Student: How does an antibody grip a site where a proline-rich loop exposes backbone and hydrophobic surface between charges of both signs? The target is a PPOX class F420-dependent enzyme from Dactylosporangium.

Target sequence: MSTLPPDLRTLIESGPLVHLSTINPDGSPQVTVIWVGLDGDDLVSGHMSRYRKLRNIERDPRVALSFTAPRTPDVFLNHYAVLQAHATIEPSEAGAWDLLDRLTKVYMSPDAGFPAPKGPGYIVRYRIGRVTGVGPWTTPPA

Starting Fv: VH: QVQLQQPGSELVRPGASVKLSCKASGYTSTDYSTHWVKQRPGQGLEWIGNIRPDTGSKNYNEKFKRKATLTVDTSSNTAYMELSSLTSEDSAVYFCTVRGLQYWGQGTSVTVSS VL: DVVMTQTPLSLPVSLGDQASISCRSSQSLLLFEGINFLHWYLQKPGQSPKLLIYKASDRESGVPDRFSGSGSGTDFTLKISRVEAEDLGVYFCSQSNFKSATFGGGTKLEIK

Co-folded model of the target and the binder:
């Protein structure tokens, strides 16, 4: 498990919408849009209910995460990242809400807050393996 | 467990200002946005604004933008709302509430009287 | 601005009756991950509001199961299956978004 490239860390911290792919019971993909934060070199997301994506992860922890960078002048193509990861689920009495409230400042604005009463939820942790896509975070093939 | 302490009542003169307090106690955290809500007799609940203690950022209902000033003292776990240029229309109960409007103070009854 | 409309304004009941209160918002409250940011409160005379239901249908800790919430998007309902004396008071729905909140006008639940 490698340290996240600095440019990828910067992108993740900027609050890109993340497309999370999980595996349904029949092997078909499920894609949902999530918010993510960082805990060391792991990505984390917070959830207030036990959605299908969480049930999918409990059965099969293999996931993919995809997100784009904002358009940058002088680049030919928008940069984007695709992450292969293994996900784990941590039930939480308040940690998922706390994460969502912190991420609200990132994804919305510094004056925003998560608009639900505080309650139990789940933190999903993503241990990143392979990183692909287009951008400075792309590792050349060995 | 979070508890919010507010003074029971305030009697003030027209044209003056009043500073209302909301002290958190119990399980202590200054992470919670504090919201303020007005209730006049015979009227419903009106949201005034909120303040985030971690960033100092504020949001105001446009109706109250020139009436209310929200501050927080993180060292004492106390949020404040100052109401200025008081009139009879400001006579009401004022609540503070935190954690996404989950926990409420008992309210301060403000009476504006000559 | 999100407008919250409650009906009825007054709901006279007998103890043991079922009660139903409606809340309608001017905009969808389904704002994040399928969550309806619609909450219900009871305010008894001389008291502050008390949270009953959050996220449209989740009961707050200590709230009896005779209270239930339902609905999604713009139309929401609070039901009380068997009204008890301690249920009397004014019920408010609220919406919250990431920066602000709005309350319905209230419904007074009172004995006939």
């Amino acid at each position: 498990m490698s340290t996240l490239p600095p440019d990828l860390r910067t992108l993740i911290e900027s609050g890109p919408l993340v497309h999370l792919s999980t595996i349904n019971p029949d092997g078909s993909p499920q894609v949902t849009v999530i918010w993510v934060g960082l805990d060391g070199d792991d990505l984390v997301s917070g959830h207030m209910s036990r959605y299908r994506k969480l049930r999918n992860i409990e059965r099969d922890p293999r996931v993919a995460l995809s997100f784009t960078a904002p358009r940058t002048p002088d680049v030919f193509l928008n940069h984007y990242a695709v992450l292969q990861a293994h996900a784990t689920i941590e039930p939480s009495e308040a940690g998922a809400w706390d994460l969502l409230d912190r991420l609200t400042k990132v994804y919305m604005s510094p004056d925003a807050g998560f608009p639900a009463p505080k309650g139990p939820g789940y933190i999903v942790r993503y241990r990143i393996g392979r990183v692909t896509g287009v951008g400075p975070w792309t590792t050349p093939p060995a | 467990q979070v508890q919010l302490q507010q003074p029971g009542s305030e009697l003030v003169r027209p044209g003056a200002s009043v500073k209302l307090s909301c002290k958190a106690s119990g399980y202590t955290s200054t992470d919670y946005s504090t919201h303020w809500v007005k209730q006049r007799p015979g009227q419903g609940l009106e949201w005034i604004g909120n303040i985030r203690p971690d960033t100092g950022s504020k949001n105001y209902n446009e109706k109250f933008k020139r009436k209310a000033t929200l501050t927080v003292d993180t060292s004492s776990n106390t949020a404040y709302m100052e109401l200025s240029s008081l009139t009879s229309e400001d006579s009401a109960v004022y609540f503070c509430t935190v954690r996404g409007l989950q926990y409420w103070g008992q309210g301060t009854s403000v009476t504006v009287s000559s | 601005d999100v407008v919250m409309t409650q009906t009825p304004l007054s709901l006279p009941v007998s103890l043991g009756d079922q009660a139903s209160i409606s809340c309608r918002s001017s905009q969808s409250l389904l704002l994040f991950e399928g969550i309806n940011f619609l909450h219900w409160y009871l305010q008894k005379p001389g008291q502050s509001p008390k949270l009953l239901i959050y996220k449209a249908s989740d009961r707050e800790s200590g709230v009896p199961d005779r209270f239930s919430g339902s609905g999604s998007g713009t139309d929401f309902t609070l039901k009380i299956s068997r009204v008890e004396a301690e249920d009397l008071g004014v019920y408010f729905c609220s919406q919250s978004n990431f920066k602000s909140a709005t309350f319905g006008g209230g419904t007074k639940l009172e004995i006939k």

Tutor: It has to match shape, hydrogen bonds and charge together. All structures and binding changes here are computed, with no measurement to confirm them. Numbering is sequential along each chain, with no antibody scheme, and residues without a heavy-chain or light-chain label are the target's.

Student: What does heavy-chain S57A with light-chain F32D/H39N do? The serine touches D111, the phenylalanine lies against W35, L100 and F114, and the histidine meets P117 and hydrogen-bonds to the P115 backbone.

Tutor: Predicted affinity decreases sharply, and no reliable pose emerges. A carboxylate among hydrophobic residues is plausibly costly, but any of the swaps could contribute.

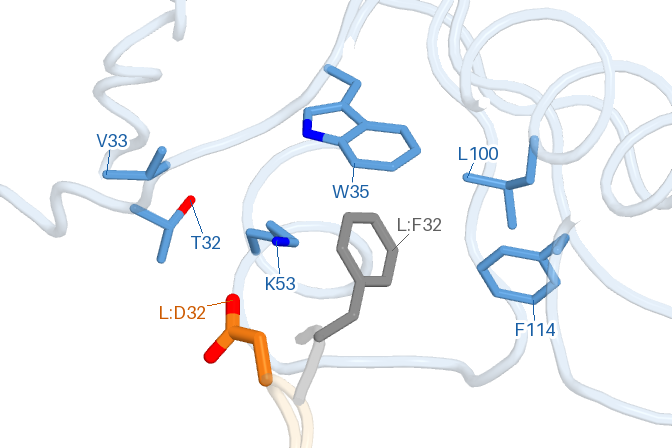
Light-chain F32D overlaid on the earlier pose near W35, L100 and F114, with the old side chain gray, the new orange and target residues blue. Throughout, dashed lines are the polar contacts of just the one model drawn; the text counts only contacts that most of the models share.

Student: And heavy-chain G100R with light-chain E33P/K55Y? The glycine grazes A116 and P117, and the lysine touches A116. The glutamate hydrogen-bonds to H47, pairs with K53 and bonds through its backbone to Y51.

Tutor: There is a large decrease in predicted affinity. The pose is uncertain, but proline cannot replace those polar bonds, and arginine may not fit where glycine sits.

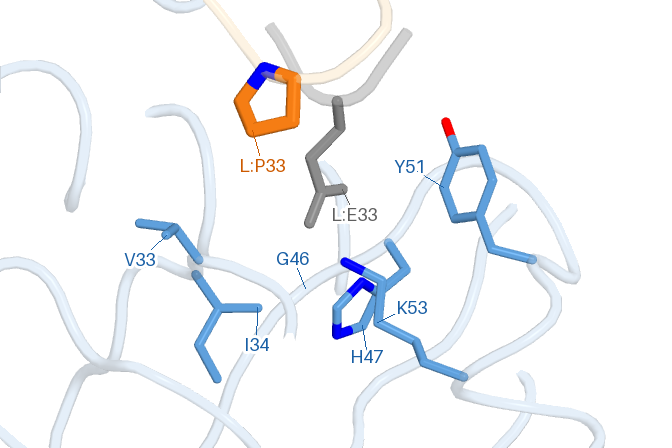
Light-chain E33P beside H47, Y51 and K53.

Student: Heavy-chain R99 rests against K118. What about heavy-chain R99Q?

Tutor: Predicted affinity increases, making this the working design. Glutamine keeps that contact and adds a backbone-to-backbone hydrogen bond with K118. Removing repulsion between positive charges probably helps. Elsewhere, light-chain K55 reaches M48 and heavy-chain Y32 leaves K118.

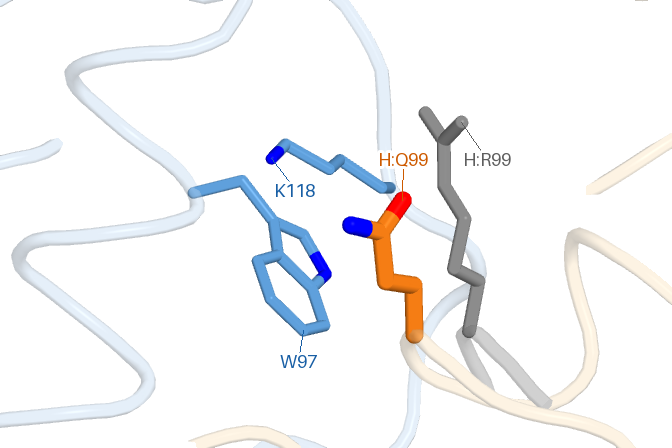
Heavy-chain R99Q with W97 and K118.

Student: Suppose heavy-chain S57T joins light-chain E33Y/S96N. The serines touch D111 and P115 respectively, and the glutamate holds H47, Y51 and K53.

Tutor: This mutant's predicted affinity decreases greatly. Threonine keeps D111 and asparagine bonds to the P115 backbone, but tyrosine turns to I34, L100 and the W35 backbone. Losing the glutamate's polar network is a likely, though unisolated, cause.

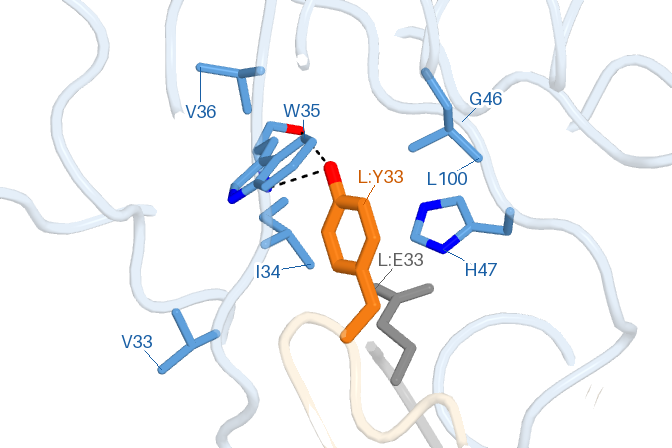
Light-chain E33Y among I34, W35, H47 and L100.

Student: What if heavy-chain S57D is the only swap, next to D111?

Tutor: Predicted affinity decreases. The aspartate touches P110 and D111, and the neighboring carboxylates presumably repel.

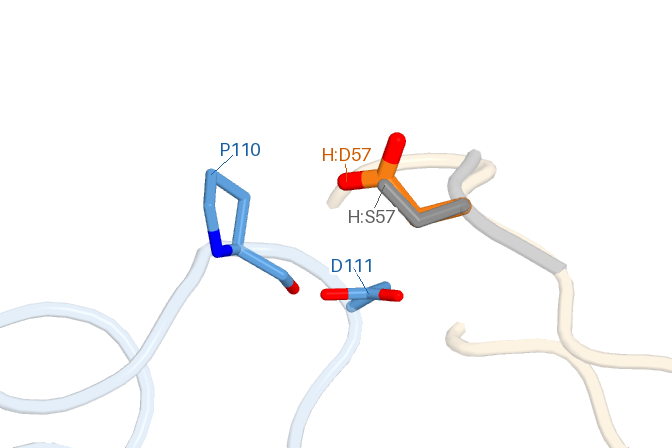
Heavy-chain S57D beside P110 and D111.

Student: Light-chain N97 only brushes G113 and P115. How does light-chain N97G fare?

Tutor: A steep decrease in predicted affinity follows, with no dependable pose. Such faint contacts don't explain it; glycine may loosen CDR-L3.

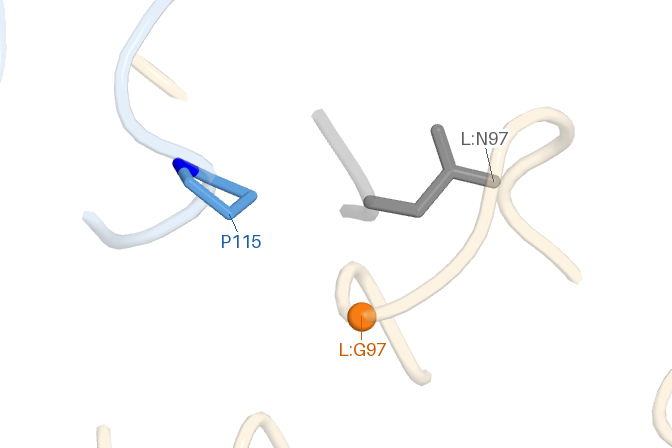
Light-chain N97G near P115.

Student: And light-chain F98I? The ring sits against W35, T104, M108 and P115, while its backbone bonds to that of G113.

Tutor: Predicted affinity decreases sharply, and the complex cannot be placed with confidence. Isoleucine is also hydrophobic, so this pocket seems to need the ring's size and flat shape.

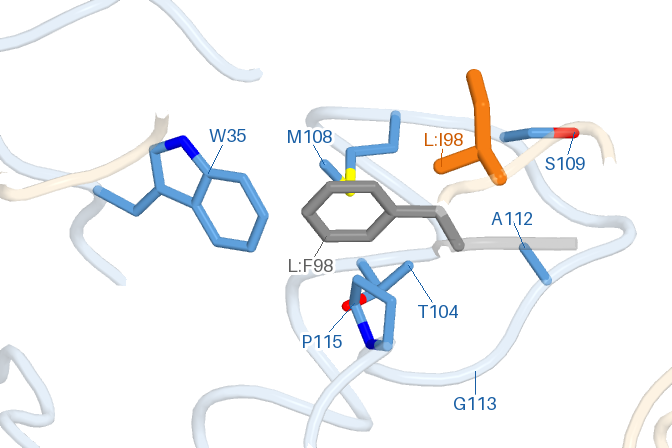
Light-chain F98I amid W35, T104, M108 and P115.

Student: What about heavy-chain S57L with light-chain L29A? The serine contacts D111, while the original leucine has no stable target partner.

Tutor: Here predicted affinity increases, and both swaps enter the working design. Heavy-chain L57 covers P110 and D111, while light-chain A29 still has no lasting contact. Reaching P110 without aspartate's charge may be the benefit, though the swaps aren't separated.

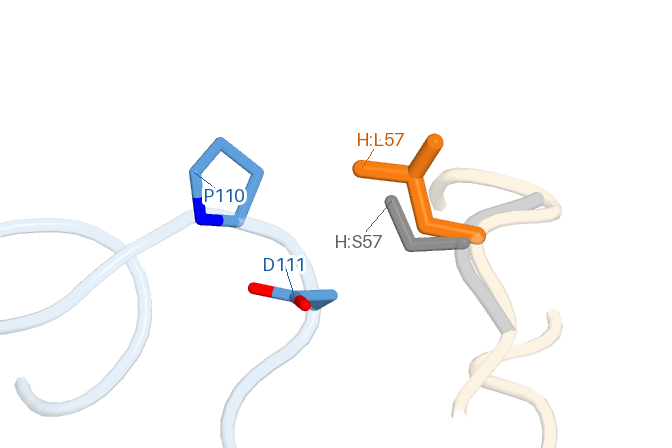
Heavy-chain S57L beside P110 and D111.

Student: Consider light-chain F32W/Y54K/K99Y. The phenylalanine meets W35, L100 and F114, the tyrosine meets P117, and the lysine touches A112 and salt-bridges to D111.

Tutor: Predicted affinity is essentially unchanged, so the working design stays. Each replacement keeps its packing partners, and light-chain Y99 trades the salt bridge for a hydrogen bond to S109. Light-chain K55 gains A116 while light-chain I35 loses M48. Gains and losses may cancel.

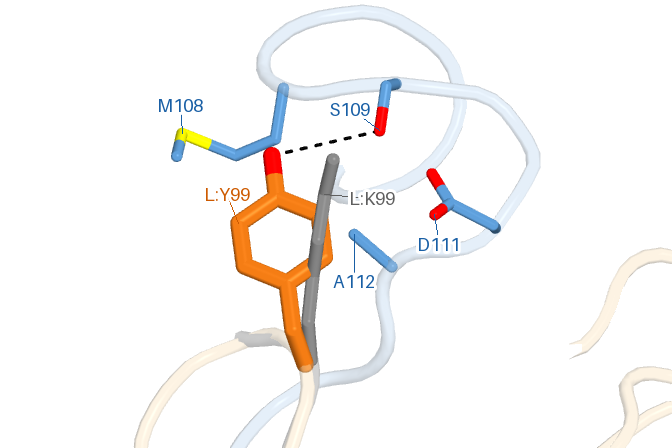
Light-chain K99Y with S109, D111 and A112.

Student: Light-chain Y54 is a framework residue lying on P117. What does light-chain Y54F do?

Tutor: It decreases predicted affinity. The ring still meets P117, so the contacts leave the hydroxyl's apparent value unexplained.

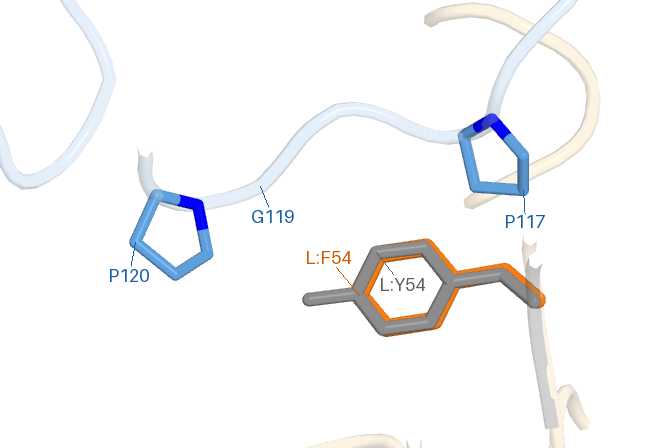
Light-chain Y54F near P117, G119 and P120.

Student: How about heavy-chain R52V/L57I with light-chain F98Q? The arginine pairs with D101, touches K105 and D111, and bonds to the A112 backbone. The leucine covers P110 and D111, and the phenylalanine fills the pocket by W35 and M108.

Tutor: The decrease in predicted affinity is large, and no trustworthy pose remains. Given the isoleucine result at light-chain 98, losing that ring could suffice, although the heavy-chain swaps may add to it.

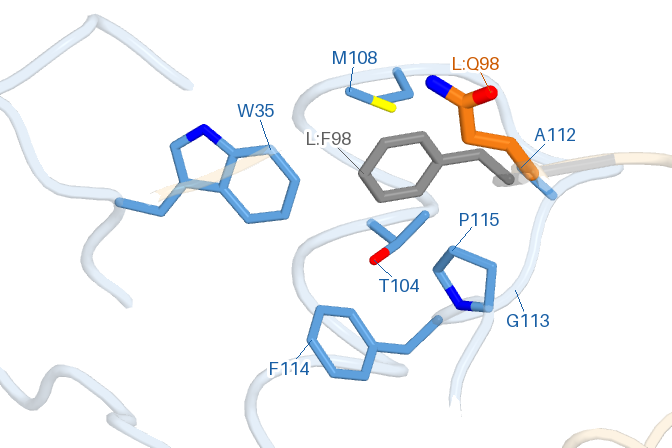
Light-chain F98Q amid W35, T104, M108 and P115.

Student: And heavy-chain Y32S/N59S with light-chain F32S? The tyrosine touches W97, the asparagine bonds to the D111 backbone, and the phenylalanine contacts W35, L100 and F114.

Tutor: Predicted affinity decreases. Heavy-chain S32 keeps W97, but heavy-chain S59 merely skims D111 and light-chain S32 loses steady contact. Nearby, light-chain E33 loses its bond to Y51. Serine is probably too short to preserve some of these interactions.

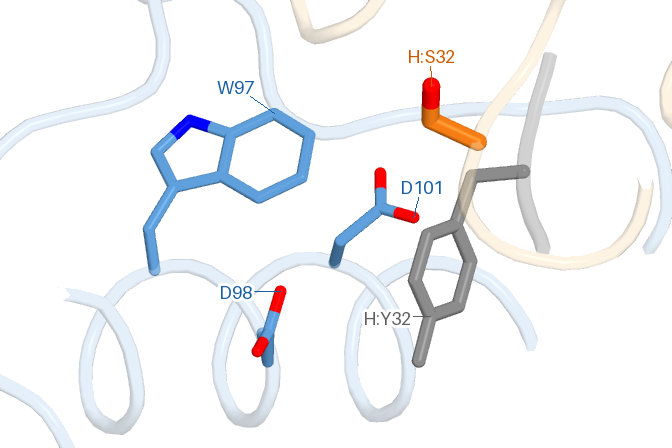
Heavy-chain Y32S near W97, D98 and D101.

Student: What happens with heavy-chain S33F/P53H and light-chain N97F? Neither heavy-chain residue steadily touches the target, and the asparagine grazes G113 and P115.

Tutor: An increase in predicted affinity makes this mutant the working design. Heavy-chain F33 lies across D111, A112 and G113, while the other two gain no contacts. Heavy-chain R52 gives up its D101 salt bridge, eases its charge clash with K105 and bonds to the P110 backbone. Heavy-chain D31 meets K105 but approaches the like-charged D101. The added ring packing may help, but no swap can take sole credit.

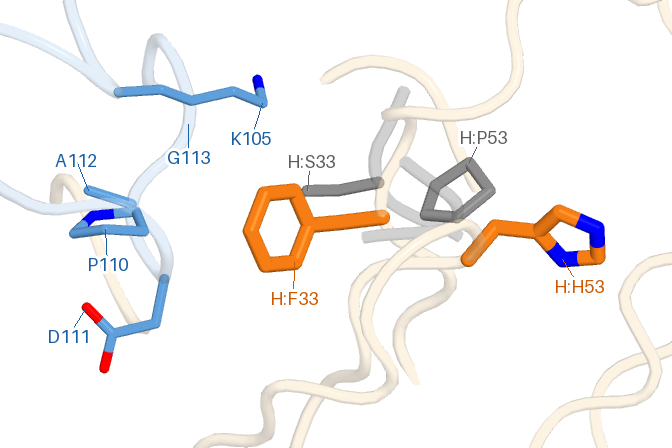
Heavy-chain S33F/P53H with K105, P110, D111, A112 and G113.

Student: Light-chain H39 bonds to the P115 backbone and touches A116 and P117. What about light-chain H39W?

Tutor: Predicted affinity decreases greatly, leaving the pose unresolved. Tryptophan is probably too bulky. The earlier mutant containing asparagine here also fares poorly, consistent with a need for histidine's particular geometry.

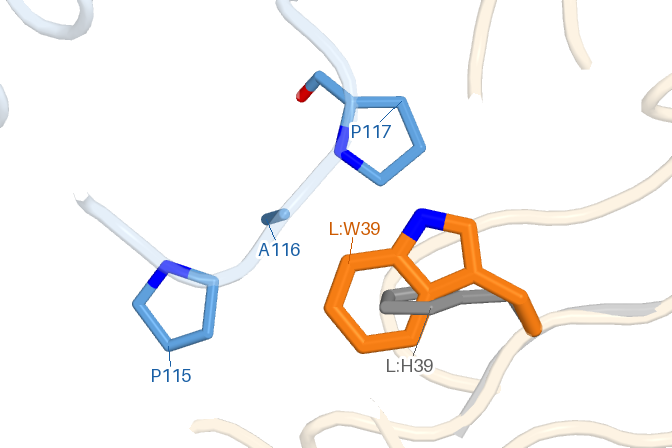
Light-chain H39W overlaid on the earlier pose beside P115, A116 and P117.

Student: Which design comes out best overall?

Tutor: The one carrying heavy-chain S33F/P53H/S57L/R99Q and light-chain L29A/N97F. Its predicted affinity is far above the starting design's, and its interface is modelled confidently.

Final Fv: VH: QVQLQQPGSELVRPGASVKLSCKASGYTSTDYFTHWVKQRPGQGLEWIGNIRHDTGLKNYNEKFKRKATLTVDTSSNTAYMELSSLTSEDSAVYFCTVQGLQYWGQGTSVTVSS VL: DVVMTQTPLSLPVSLGDQASISCRSSQSALLFEGINFLHWYLQKPGQSPKLLIYKASDRESGVPDRFSGSGSGTDFTLKISRVEAEDLGVYFCSQSFFKSATFGGGTKLEIK

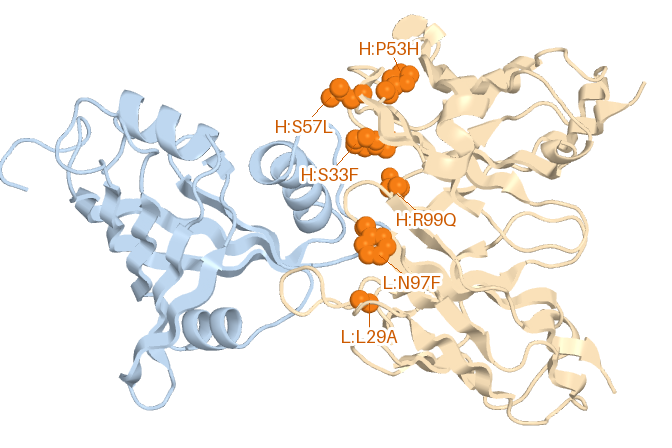
The whole final complex, with the target pale blue, the binder pale orange and side chains changed from the start as orange spheres.

Student: So what does this target want from a binder?

Tutor: The predictions favor aromatic rings around W35: phenylalanine at light-chain 98, and phenylalanine or perhaps tryptophan at light-chain 32. They favor light-chain E33 facing H47 and K53, and light-chain F37, H39 and Y54 along the stretch from F114 to P117. Neutral glutamine suits heavy-chain 99 beside K118, while hydrophobic side chains at heavy-chain 33 and 57 appear to suit P110 through G113, though each arrives with other swaps. They disfavor like charges beside D111 or K118, glycine at light-chain 97, extra bulk at light-chain 39, phenylalanine at light-chain 54, and giving up the rings that meet W35.